# Side-chain swaps in a nanobody against an archaeal IclR-type helix-turn-helix domain

The starting nanobody covered a patch of strands and a neighbouring loop on its target, an archaeal HTH iclR-type domain-containing protein. The patch combined exposed tryptophan, leucine and isoleucine side chains with a border of charged residues. Every structure and every effect on binding described here was computed, and none was measured.

Target sequence: MHKAKKADEEKIKAIKKALKSRPDGLWIRELARASGLDKSTVSRYMSSYLASETQQEFLGRNKIIRLK

Starting nanobody: QVQLVESGGGLVQPGGSLRLSCAASGSISSINYTGWYRQAPGKQRELVAHIIGRFFTRYADSVKGRFTISRDNAKNTVYLQMNSLKPEDTAVYYCNEADSDEVGADGPPRGGETSWGQGTQVTVSS

The two are predicted to dock like this:
Amino acid sequence: MHKAKKADEEKIKAIKKALKSRPDGLWIRELARASGLDKSTVSRYMSSYLASETQQEFLGRNKIIRLK
Amino acid sequence: QVQLVESGGGLVQPGGSLRLSCAASGSISSINYTGWYRQAPGKQRELVAHIIGRFFTRYADSVKGRFTISRDNAKNTVYLQMNSLKPEDTAVYYCNEADSDEVGADGPPRGGETSWGQGTQVTVSS
């Protein structure tokens, strides 16, 4: 049986720090660069652990994100 | 490819309000950036506010707290609500639309295609 994945608190902290630095919003590629995480990891956290704390909007193939 | 029509300008007293509209038509399927710029006589055109999608807004420091940008996707129209107007806000106001994947700190993303309207005059005078 595979154990369910848990949020890595250091990844959450890095993502939130980047979002706080740009309160008007960040594109997901900018967020990945600023947090030091790959885009797939950031995308997974945005759709799960941080979904309720963020406002997100898809625009074509890209996504813009900010803290609520 | 995109036609933009600005409206809503006029003459108003200091402290008054105006609502500008930027209505888009034509090839609009990929537009995700709309910016309002202004140009006073003898000055360079400057960004006033922009909106990305429906919710992601940015304002020039000189207008924060007084101006609000919003988008009505059903009407393909972006509004600029201007409250507490000052003589310094006197300018021709232009809307600009672009297709963009990234937001720059000071304007539309470099790779975005851009279109401008003809402008609408705002005059704030007692």
């Amino acid at each position: 049986m595979h154990k369910a994945k848990k949020a890595d608190e250091e990844k959450i902290k890095a993502i939130k720090k980047a979002l706080k630095s740009r309160p008007d919003g960040l594109w997901i590629r900018e967020l990945a660069r600023a947090s030091g995480l790959d885009k797939s990891t950031v995308s997974r956290y945005m759709s799960s652990y941080l979904a309720s704390e963020t406002q997100q909007e898809f625009l074509g193939r890209n996504k813009i994100i900010r803290l609520k | 490819q995109v036609q933009l029509v600005e409206s809503g300008g006029g003459l108003v007293q200091p402290g008054g309000s105006l609502r500008l509209s930027c209505a888009a038509s034509g090839s609009i399927s990929s537009i995700n950036y709309t910016g309002w710029y202004r140009q006073a006589p003898g000055k360079q055109r400057e960004l006033v506010a922009h909106i990305i999608g429906r919710f992601f807004t940015r304002y020039a420091d000189s207008v924060k707290g007084r101006f609000t940008i919003s988008r009505d996707n059903a009407k393909n129209t972006v509004y600029l609500q201007m409250n507490s107007l000052k003589p310094e806000d006197t300018a021709v106001y232009y809307c600009n639309e672009a297709d963009s994947d990234e937001v720059g700190a000071d304007g539309p993303p470099r790779g975005g295609e851009t279109s401008w309207g003809q402008g609408t005059q705002v005059t704030v005078s007692s």

Numbering ran sequentially along each chain and followed no antibody scheme. At the start, CDR2 supplied most of the contact. Binder I52 lay against target W27 and I64, binder F55 and F56 rested on the strands, and binder R58 formed a salt bridge with target D24. From CDR1, N32 reached target L59. Each swap was made in the parent sequence, meaning the best design up to that point, and compared with it.

## Trial 1: S100Q

In a word, the prediction for S100Q was neutral. In CDR3, the serine had only grazed target W27. The longer glutamine reached target G60, while binder F56 lost contact with target G25. These small changes apparently balanced out, and the swap was not kept.

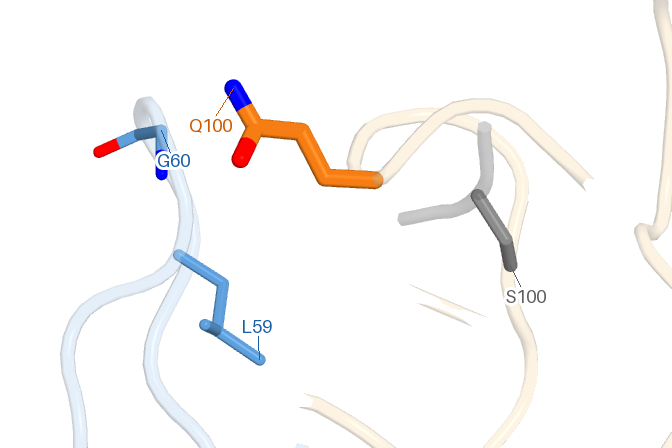
S100Q beside target L59 and G60, with the old side chain gray, the new one orange and the target's residues blue. In every panel, a dashed line is a polar contact in that particular model; the text goes by what most predictions agree on, which may be fewer bonds.

## Trial 2: V103L

Predicted affinity for the target improved after V103L. This CDR3 valine had just brushed target W27, whereas the leucine made a backbone hydrogen bond to target E30. Binder N32 gained contact with target W27, although binder F55 left target Q55 and binder F56 left target G25. Since a leucine side chain cannot hydrogen-bond, it may have helped by seating the loop differently. V103L entered the parent sequence.

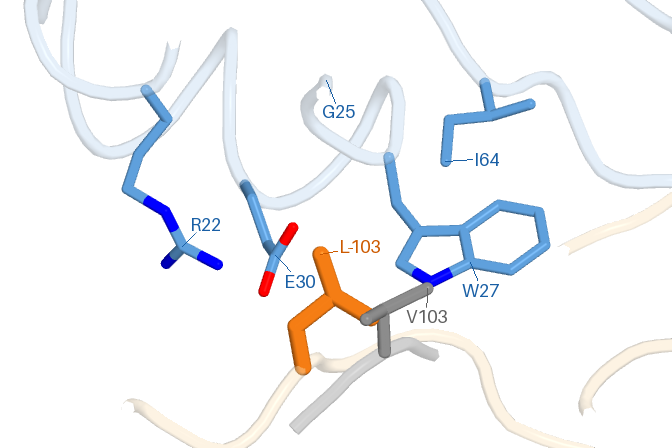
V103L with target R22, G25, W27, E30 and I64.

## Trial 3: I52F

The I52F variant, modelled with the target, seemed a weaker binder. The CDR2 isoleucine had sat against target W27 and I64. Phenylalanine kept W27 but traded I64 for L59, and the nanobody moved, losing its N32 contact with target W27 and its L103 hydrogen bond to target E30. The ring was probably too bulky for the space, and I52 was retained.

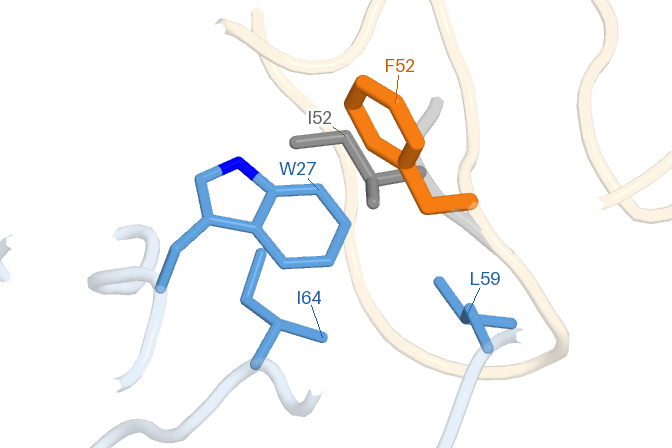
I52F with target W27, L59 and I64.

## Trial 4: N32W

With N32W, affinity was expected to decrease. The CDR1 asparagine had touched both W27 and L59 on the target. Tryptophan, despite its larger surface, kept only L59, and a renewed contact between binder F55 and target Q55 did not compensate. The indole may have been too large to settle beside W27. The swap was dropped.

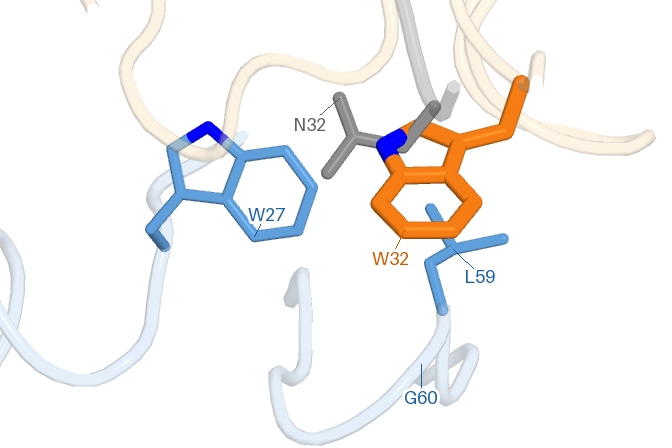
N32W near target W27, L59 and G60.

## Trial 5: T57I

The one-word forecast for T57I was worse. This CDR2 threonine had been at the fringe of target D24 and R66, and isoleucine only skimmed D24. The binder settled differently, regaining the F55 contact with target Q55 but losing the N32 contact with target W27 and the L103 bond to target E30. Such faint local contacts did not explain the movement. T57 stayed.

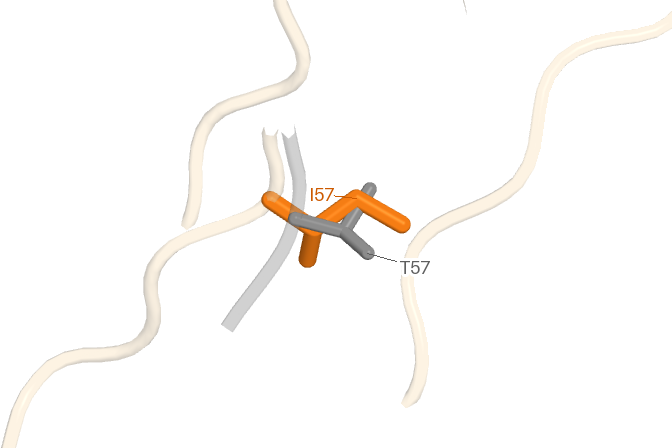
T57I, with no target residue close enough to be drawn.

## Trial 6: F56S

Computed affinity was reduced after F56S. In the parent sequence, this CDR2 ring had spread across target Q55, Q56, E57, I64, I65 and R66. With serine, the complex could not be modelled reliably. A small polar side chain presumably left too little nonpolar surface to hold this part of the interface, and the swap was discarded.

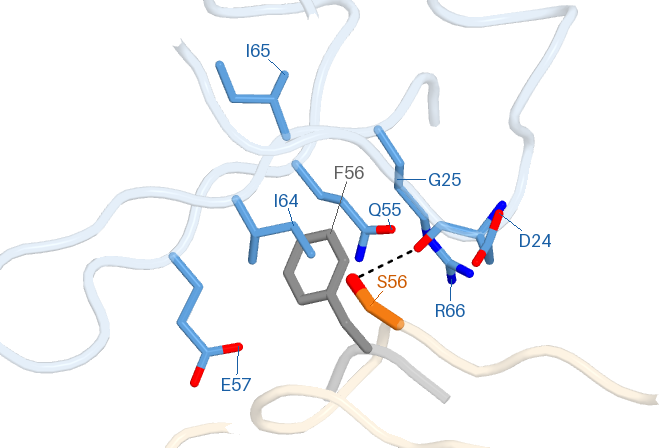
F56S with target D24, G25, Q55, E57, I64, I65 and R66.

## Trial 7: I52V

Modelled in the complex, I52V appeared to bind more weakly. Valine still met target W27 and I64 and also reached E57, but the nanobody repositioned. Binder R58 gained a hydrogen bond to the backbone of target G25. Meanwhile binder N32 left target W27, and the backbone bonds from binder R54 to target E57 and from binder L103 to target E30 broke. Even one methylene less seemed to disturb the fit, so isoleucine remained.

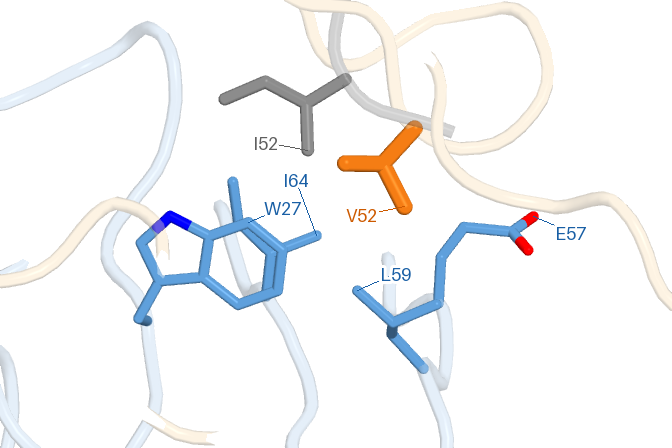
I52V with target W27, E57, L59 and I64.

## Trial 8: F55I

Affinity was predicted to stay put with F55I. At this CDR2 position, both residues made a backbone hydrogen bond to target R66, and isoleucine added contact with target Q55. A main-chain bond can survive a change of side chain, which may explain the tolerance. The parent sequence kept F55.

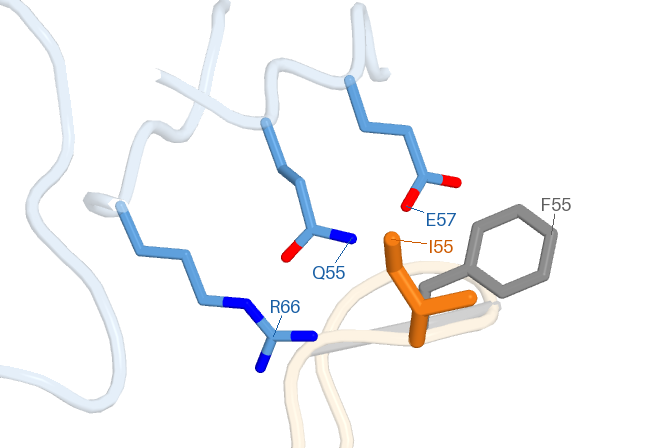
F55I beside target Q55, E57 and R66.

## Trial 9: N32E

Summed up in a word, the prediction for N32E was worse. Like tryptophan before it, glutamate held on to target L59 and lost W27. The binder also shifted, bringing its F56 against target G25 and breaking its L103 bond to target E30. Both replacements were longer than asparagine, suggesting a limit on size, and a charge probably suited these nonpolar neighbours poorly. N32 was retained.

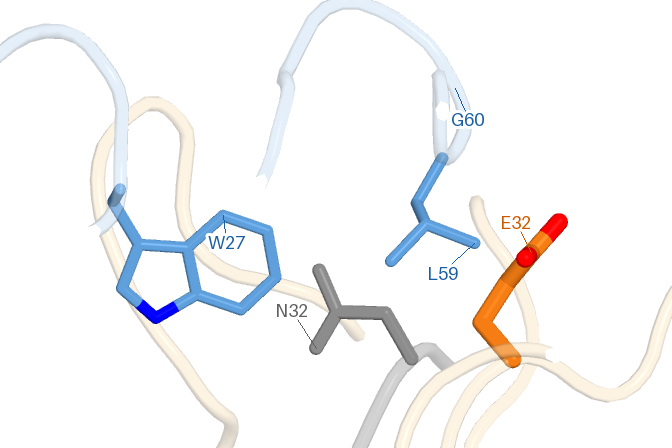
N32E near target W27, L59 and G60.

## Trial 10: L103D

Modelled affinity fell after L103D. In place of leucine's backbone bond to target E30, aspartate formed a salt bridge and a backbone hydrogen bond with target R33. In the altered arrangement, binder Y33 met target W27 and L59, and binder R58 bonded to the backbone of target G25. However, binder N32 left target W27, binder R54 lost its bond to target E57, and binder R58 lost its salt bridge with target D24. The new charge pair apparently cost more elsewhere than it supplied, and the swap was dropped.

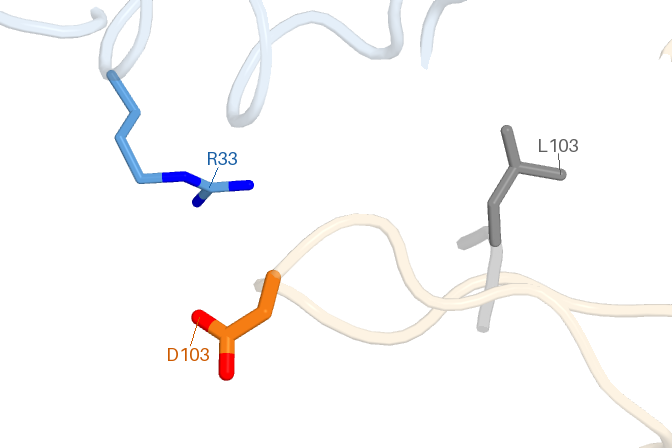
L103D with target R33, the old binder laid onto the new pose.

## Trial 11: D101R

The modelled D101R variant seemed no different as a binder. The CDR3 aspartate had formed a salt bridge with target R29, while arginine made only glancing contact with target W27 and E30. Next door, binder S100 came to rest against target W27 and hydrogen-bonded to it. Either this offset the lost bridge or the bridge had contributed little. D101 stayed.

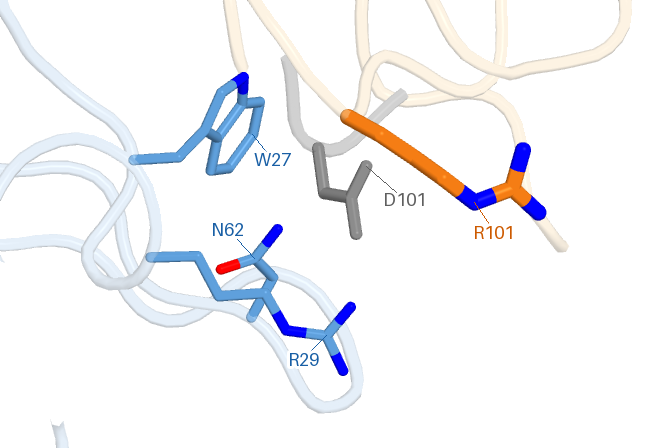
D101R with target W27, R29 and N62.

## Trial 12: G53N

With G53N, affinity was expected to drop sharply. This CDR2 glycine had lain just within reach of target E57 and L59, and asparagine left no trustworthy placement of the binder. Glycine allows close approach and unusual backbone angles, and either might have been needed here. The swap was rejected.

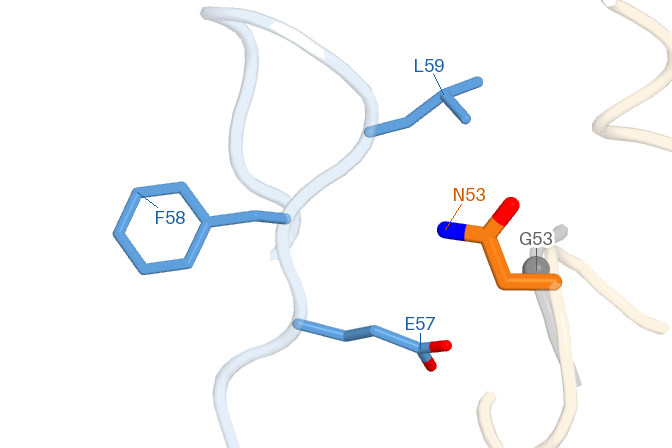
G53N beside target E57, F58 and L59.

## Trial 13: R58L

The computed verdict on R58L, in a word, was worse. The CDR2 arginine had leaned on target D24 and formed a salt bridge with it, despite the positive charge of target R22 nearby. Leucine removed both the attraction and the possible repulsion, and no dependable complex emerged. The attraction probably mattered more, and R58 was kept.

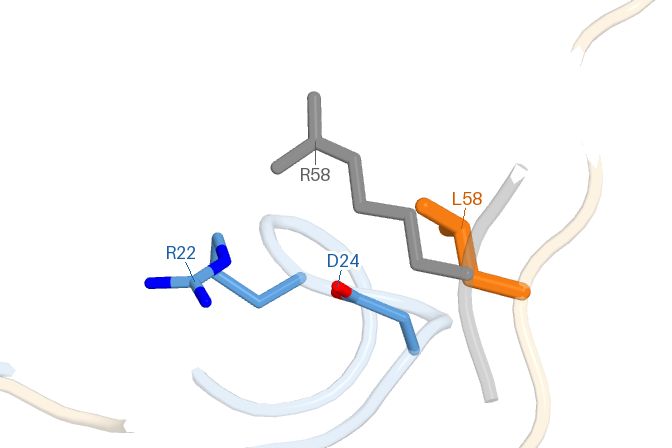
R58L with target R22 and D24.

## Trial 14: I52A

Predicted affinity declined after I52A. Alanine removed most of the side chain that had met target W27 and I64, and the binder's position became uncertain. Together with the phenylalanine and valine results, this suggested a space closely matched to isoleucine. The parent sequence was unchanged.

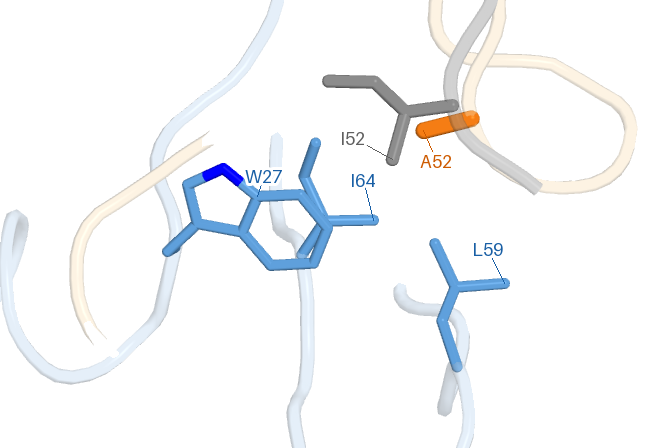
I52A with target W27, L59 and I64.

## Trial 15: G53W

The G53W variant was modelled as a far weaker binder. Where glycine had grazed target E57 and L59, tryptophan yielded no credible complex. Similar results from a modest polar residue and a large aromatic one pointed to a need for glycine itself, which was retained.

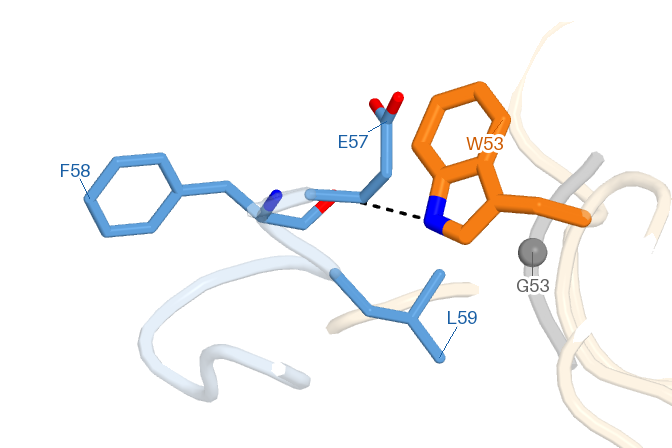
G53W beside target E57, F58 and L59.

## Trial 16: S100P

Affinity was forecast to decrease with S100P. Serine's light touch on target W27 gave way to proline contact with target L59, which binder L103 also reached. The nanobody moved, losing the contacts of its N32 with target W27 and its R58 with target D24, along with the bond from its R54 to target E57. Because glutamine had been tolerated, proline's constrained backbone was a plausible cause. The swap was not kept.

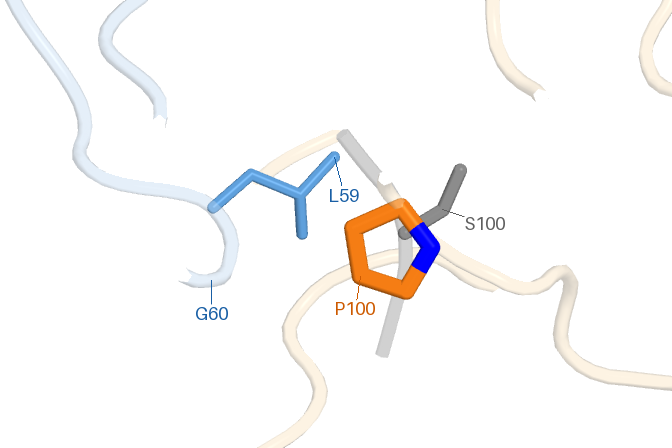
S100P with target L59 and G60, the old binder laid onto the new pose.

## Trial 17: F56L

In a word, the prediction for F56L was better. Phenylalanine had lain mainly along the target's strands. Leucine kept target I64 and turned to G25, L26 and W27 as the binder reseated. Binder F55 took up contact with target Q55 and I64, and binder R54 closed against target E57. Binder N32, I52 and R58 gave up their packing with target W27, I64 and D24, respectively.

Unlike serine, leucine preserved a substantial nonpolar surface, and its shape seemed to let CDR2 fit the patch more closely. F56L joined V103L in the parent sequence.

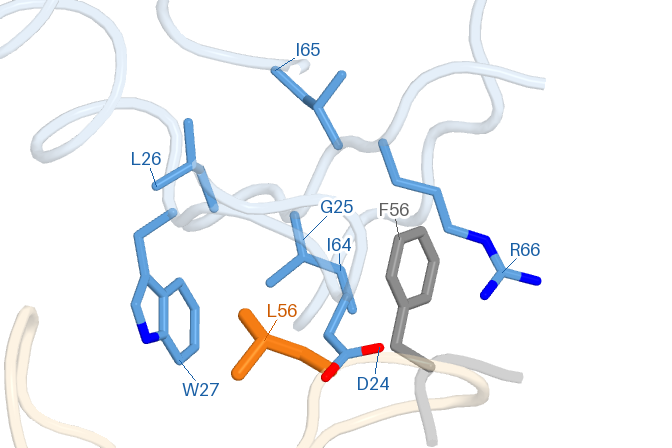
F56L with target D24, G25, L26, W27, I64, I65 and R66.

## Trial 18: L103F

Computed affinity improved after L103F. In the reseated parent sequence, leucine had only brushed target W27 and L59. Phenylalanine rested against both and made a backbone hydrogen bond to target N62. The series from valine through leucine to phenylalanine, set against aspartate, suggested that this position benefited from nonpolar bulk. The swap was kept.

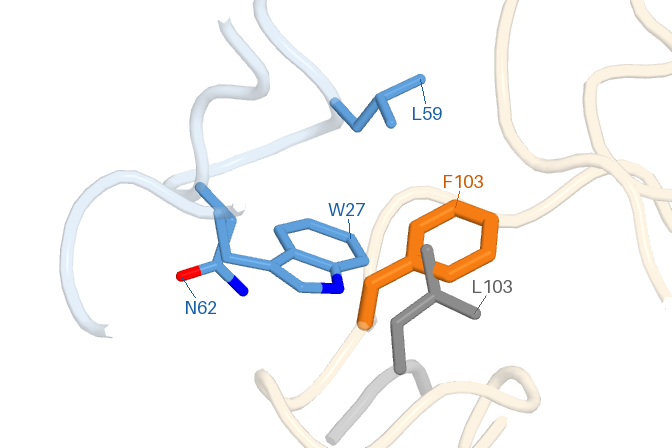
L103F with target W27, L59 and N62.

## The final design

The best design carried F56L + V103F, the latter reached by way of leucine. It was predicted to bind far better than the start, although confidence in its modelled interface was only moderate.

Final nanobody: QVQLVESGGGLVQPGGSLRLSCAASGSISSINYTGWYRQAPGKQRELVAHIIGRFLTRYADSVKGRFTISRDNAKNTVYLQMNSLKPEDTAVYYCNEADSDEFGADGPPRGGETSWGQGTQVTVSS

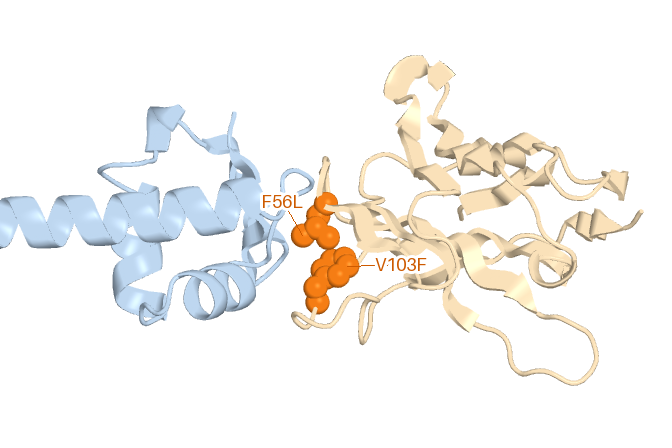
The whole final complex, with the target pale blue, the binder pale orange and the side chains that differ from the start as orange spheres.

## What the target wanted from a binder

The predictions favored nonpolar coverage of target W27, L59 and I64. In the final model, binder I52, L56 and F103 all met W27, with L56 also covering I64 and F103 covering L59. Binder F55 lay across the neighbouring strands. Shape appeared to matter as much as hydrophobicity: the favored residues were isoleucine at binder position 52, leucine at 56 and a large nonpolar ring at 103.

Polar contacts bordered this core. Binder R54 paired with target E57, binder T57 hydrogen-bonded to target D24, and binder A105 made a backbone bond to target W27. Binder R58 ended up bridged to target E30 and bonded to the backbone of target G25. The predictions favored keeping that arginine, along with threonine at 57, asparagine at 32 and, most strongly, glycine at 53.

Binder positions 55, 100 and 101 each tolerated a swap in an earlier parent sequence. The changes to avoid, by these predictions, were a side chain at 53, a larger or smaller residue at 52, a longer one at 32, a small polar one at 56, loss of the charge at 58, proline at 100 and a negative charge at 103.